The target is Abitram from Dictyostelium discoideum: MRTLIERYYSQYYFIDTTITDPNLTEDQYVNQHTNELAVIGVAPSHPVLQQEISKIEFKENAINNEVSGVRKTGGFKLQSNTILCVITCSNGKEYFLRSCIKGKLLEINKELINNPSLLKTNHATSGFLAIVEPMIKDKFMENPGLIKFEEYHKLRNIPIQKGPVFLKDNTNDED

The starting nanobody, numbered sequentially along its chain: EVQLVESGGGLVQPGGSLRLSCAASGFTFSEYWMYWVRQAPGKGLEWVSEISPRGGYTRYPDSVKGRFTISRDNAKNTLYLQMNSLRPEDTAVYYCAKGTDSFEFTYGSYDMDVRGQGTLVTVSS

Every structure and binding outcome here is computed rather than measured.

## Mutant 1

Problem: Is R59K+F103Y+F105Y predicted to bind less well than the starting nanobody, our first reference?

Solution: Yes, less well. In the reference, binder Arg59 forms a salt bridge with target Asp16, while CDR3's Phe103 and Phe105 cover target Lys59, Val86 and Ile83. Hydroxyls may suit that largely nonpolar patch poorly, but the mutant cannot be placed reliably, and no single edit can be blamed.

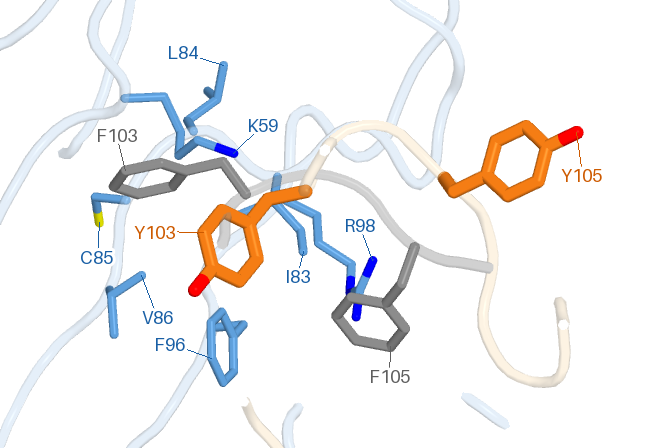
F103Y+F105Y, old side chains gray and new ones orange, with target Lys59, Ile83 and Val86 in blue. Throughout, dashed lines are the polar contacts of just the one model drawn; the discussion ignores those that don't recur across predictions.

## Mutant 2

Problem: Would S102F be expected to raise or lower binding?

Solution: Lower it, most likely. Ser102 in CDR3 has no consistent target partner, and the mutant's docking is too uncertain for contacts to explain the loss.

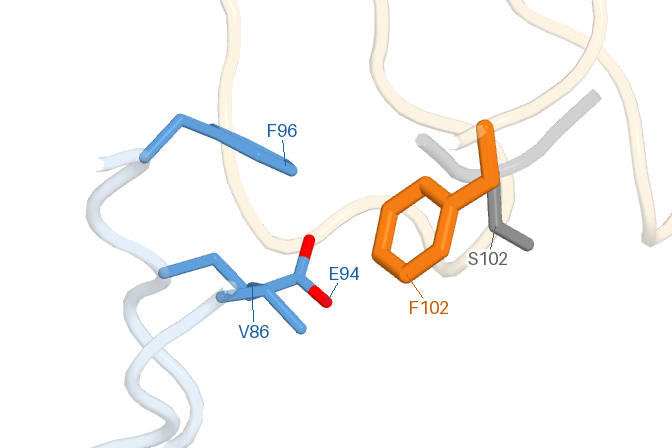
S102F near target Val86, Glu94 and Phe96.

## Mutant 3

Problem: What is the expected effect of W33Y+R59K?

Solution: It is expected to diminish binding greatly. CDR1's Trp33 rests against target Phe96, and a smaller ring may cover it less well. However, no dependable pose emerges, and binder Arg59 changes too.

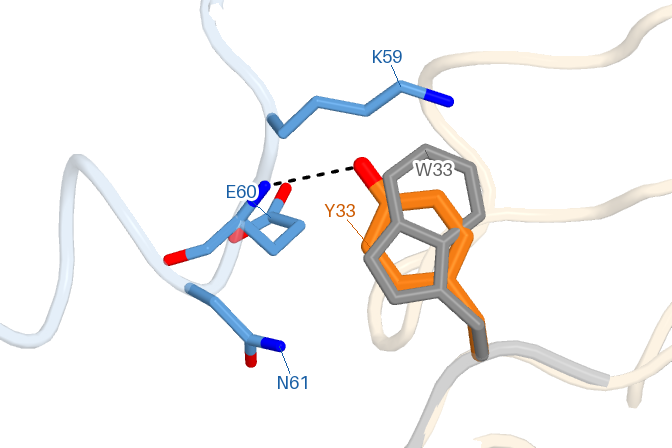
W33Y, with the old binder laid onto the new pose, near target Lys59, Glu60 and Asn61.

## Mutant 4

Problem: Would F103W+F105H be preferred over the reference?

Solution: Yes, it is predicted to bind better and becomes the reference. Binder Trp103 keeps target Lys59 and Val86 and adds Phe58, Ile83 and Cys85. Binder position 105 trades packing against target Ile83 for a backbone hydrogen bond to Arg98. The broader indole plausibly fills the patch better, though either edit could contribute.

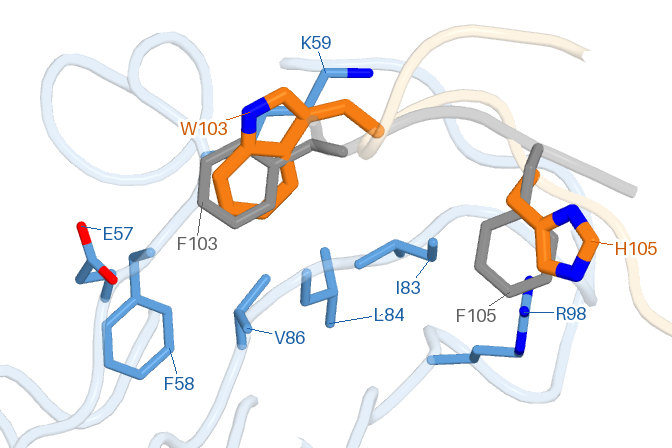
F103W+F105H near target Phe58, Ile83, Val86 and Arg98.

## Mutant 5

Problem: Does predicted binding get worse or better with K65Y?

Solution: Most likely neither, so the reference stays. This framework position swaps its salt bridge to target Asp21 for a hydrogen bond and packing, perhaps an even trade.

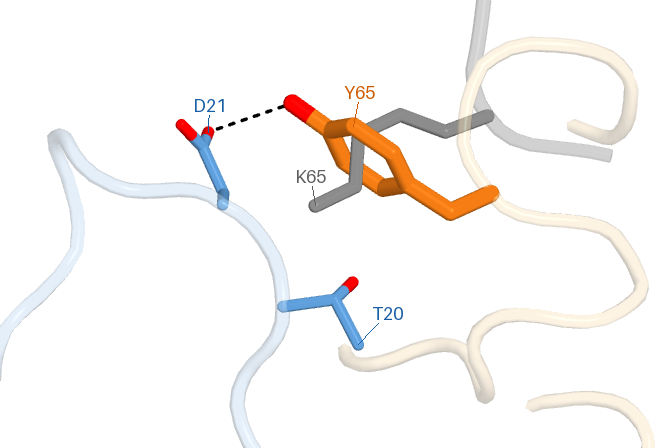
K65Y beside target Thr20 and Asp21.

## Mutant 6

Problem: Is E31K a predicted upgrade?

Solution: No, it is a sideways move and is not kept. Neither side chain at this CDR1 position holds a target contact, which probably makes the charge reversal harmless.

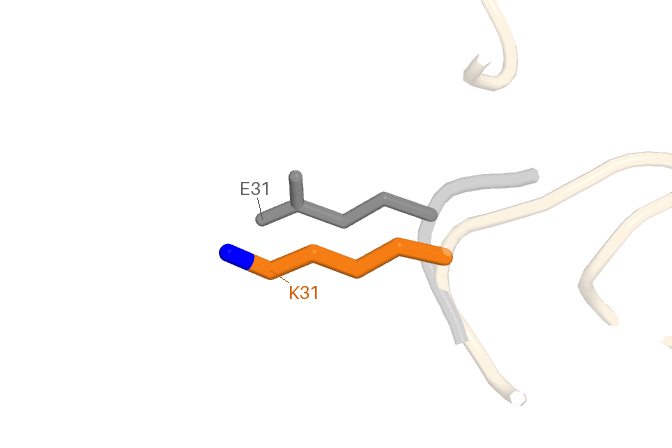
E31K, with no target residue close enough to draw.

## Mutant 7

Problem: Is R59K+H105T+T106D predicted to bind less well than the reference?

Solution: Yes, slightly. Binder Lys59 engages target Asp16, Thr18 and Ile19, but CDR3 positions 105 and 106 let go of target Arg98 and Asn81, and binder Tyr107 also leaves Arg98. Those losses may outweigh the lysine's contacts.

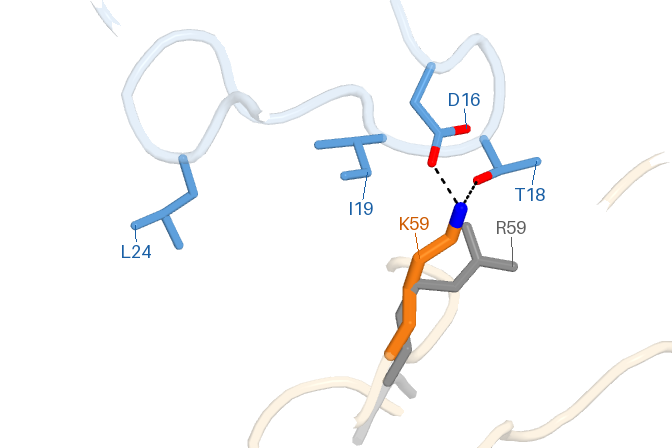
R59K beside target Asp16, Thr18 and Ile19.

## Mutant 8

Problem: Would R54N+W103M be expected to raise or lower binding?

Solution: Lower it sharply, most likely. The edits remove the CDR2 charge that pairs with target Glu57 and the CDR3 ring that spans target Phe58, Ile83 and Val86. Either loss could matter, and the new pose is too doubtful to interpret.

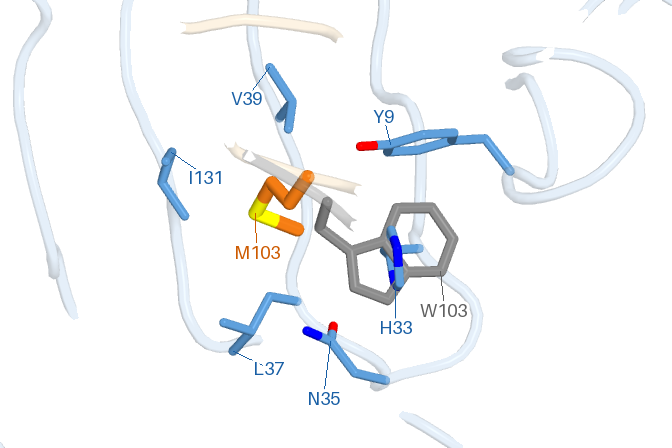
W103M, with the old binder laid onto the new pose, near target Tyr9, His33 and Leu37.

## Mutant 9

Problem: In short, what should Y107W do to binding?

Solution: It is expected to have little effect, so tyrosine stays. In CDR3, tryptophan gives up a hydrogen bond to target Glu26, keeps Arg98 and adds Phe14, Asp16 and Thr18. Wider packing may merely offset the lost bond.

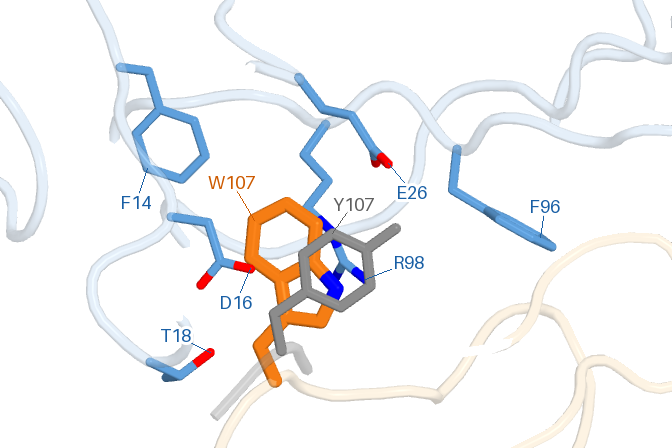
Y107W among target Phe14, Asp16, Thr18, Glu26 and Arg98.

## Mutant 10

Problem: Would K65R be preferred for engaging the target?

Solution: Yes, its modelled binding is better, making it the reference. The salt bridge to target Asp21 persists, while binder Arg59 and His105 gain hydrogen bonds to target Thr18 and Arg98, respectively. Arginine's longer reach may let the interface settle more favorably.

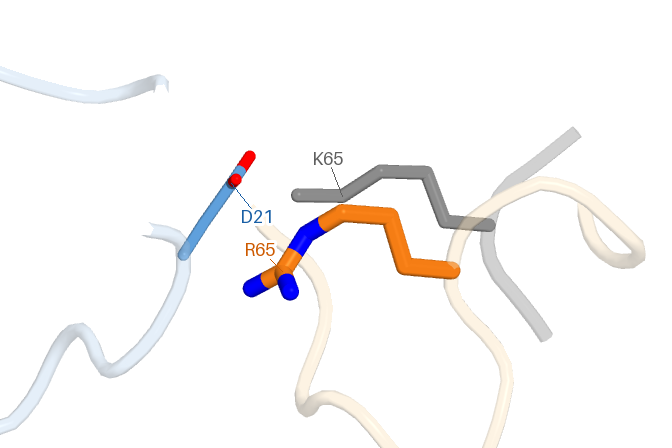
K65R beside target Asp21.

## Mutant 11

Problem: Does predicted binding get worse or better with E31K+R59K+S102F+S109P+Y110A?

Solution: Better, most likely, and all five edits carry forward. Binder Ser102 only grazes the target, whereas Phe102 lies against its hydrophobic Val86 and Phe96, although binder Trp103 loses Val86. Binder Lys59 keeps target Asp16 and Thr18 but drops Ile19, and the other edited positions make no lasting contact. Phe102 is a tempting explanation, yet S102F alone hurts the starting design, so any benefit apparently depends on other edits.

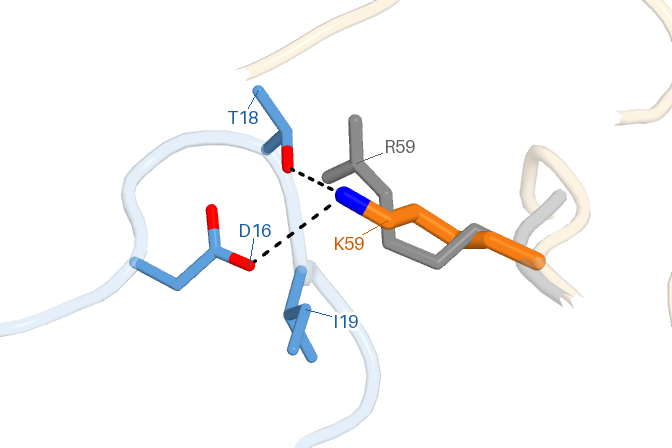
R59K with target Asp16, Thr18 and Ile19.

## Mutant 12

Problem: Is D62N+P109S an upgrade for predicted binding?

Solution: Yes, a slight one, and it becomes the reference. Framework position 62 loses its hydrogen bond to target Thr20 and now just brushes Thr20 and Asp21. Binder position 109 remains without a partner. Removing a negative charge near target Asp21 may help, but that edit is not tested alone.

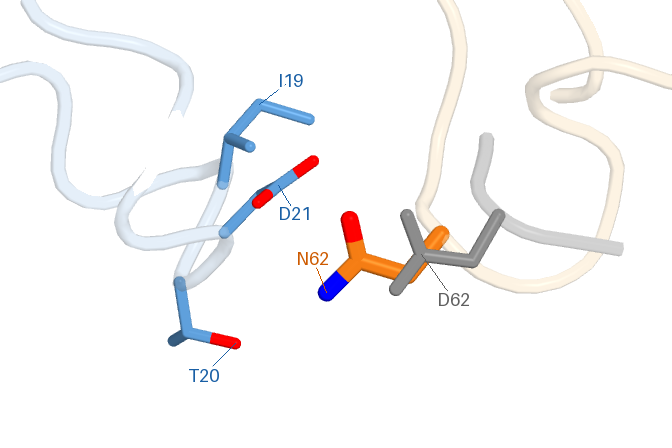
D62N near target Ile19, Thr20 and Asp21.

## Mutant 13

Problem: Is Y57H+Y107I predicted to bind less well?

Solution: No, about as well, and the reference stands. At CDR2 position 57, histidine keeps target Phe96 but loses Glu26 and Glu94. Binder Ile107 retains target Phe14, Asn81 and Arg98 and adds Asp16. Both edits may be tolerated, or their effects may cancel.

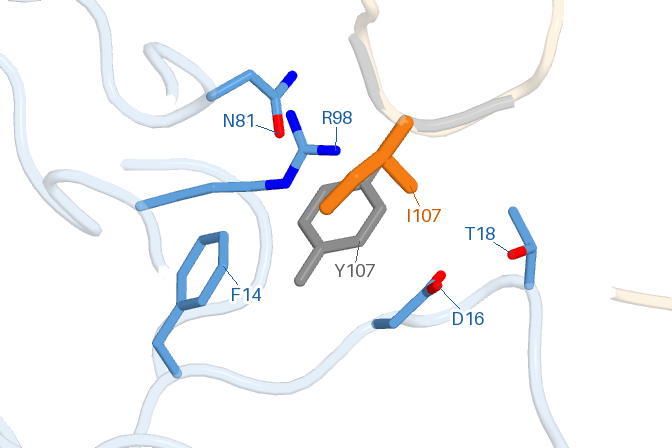
Y107I among target Phe14, Asp16, Asn81 and Arg98.

## Mutant 14

Problem: Would K59R+N62D+R65Y be expected to raise or lower binding?

Solution: Lower it slightly, most likely. Binder positions 59 and 65 lose their salt bridges to target Asp16 and Asp21, while binder Asp62 brings a negative charge close to Asp21. A poorer charge match to this acidic loop is the likely cost.

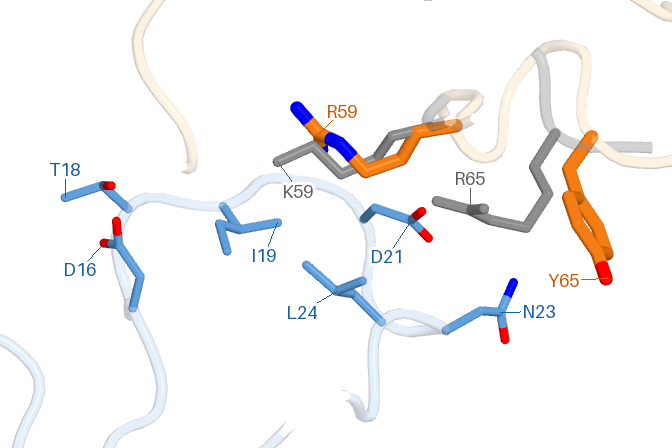
K59R+R65Y near target Asp16, Ile19, Asp21 and Leu24.

## Mutant 15

Problem: What effect on binding do we expect from R65Y+Y107W?

Solution: Essentially none is predicted, so neither edit is kept. Binder Tyr65 retains target Leu24 without the Asp21 salt bridge, and binder Trp107 exchanges target Phe14, Asn81 and Arg98 for Thr18. New contacts from binder Lys59 and Asn62 to target Thr18 and Thr20 may compensate.

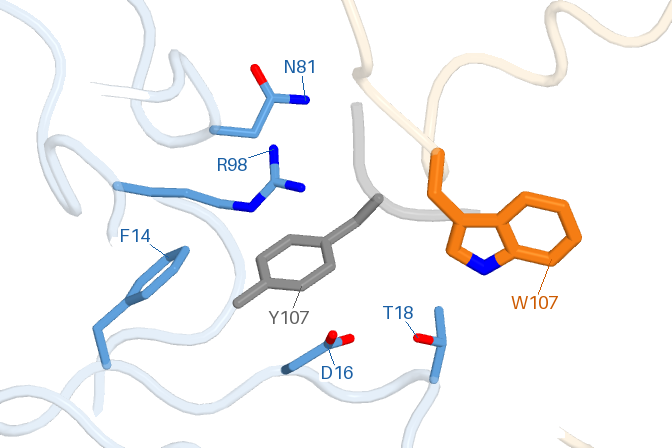
Y107W near target Phe14, Thr18, Asn81 and Arg98.

## What the predictions favor

The best design is mutant 12, predicted to bind far better than the start: EVQLVESGGGLVQPGGSLRLSCAASGFTFSKYWMYWVRQAPGKGLEWVSEISPRGGYTKYPNSVRGRFTISRDNAKNTLYLQMNSLRPEDTAVYYCAKGTDFWEHTYGSADMDVRGQGTLVTVSS

It carries E31K+R59K+D62N+K65R+S102F+F103W+F105H+Y110A.

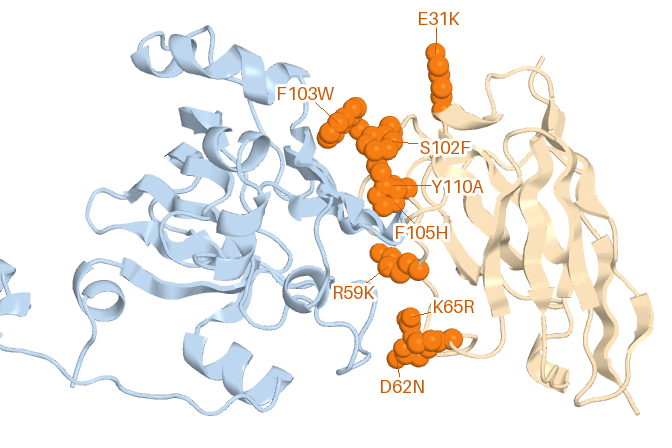
The final complex, target pale blue and binder pale orange, with side chains that differ from the start as orange spheres.

The predictions favor large aromatic side chains over the target's nonpolar surface: binder Trp103 across target Phe58, Ile83 and Val86, with binder Trp33 and, in this background, Phe102 on target Phe96. Polar contacts surround them, from binder Ser52 and the Gly56 backbone to target Glu94, binder Arg54 to target Glu57 and Glu94, and binder His105 to target Arg98.

Facing the target's acidic loop, they favor lysine at binder position 59, a neutral residue at 62 and arginine at 65, although tyrosine can sometimes stand in there. Binder positions 31 and 107 appear permissive. Judging from combined edits, the changes to avoid are shrinking the tryptophans at 33 and 103, neutralizing Arg54, giving up the contacts of His105 and Thr106, and making the binder more negative beside that loop.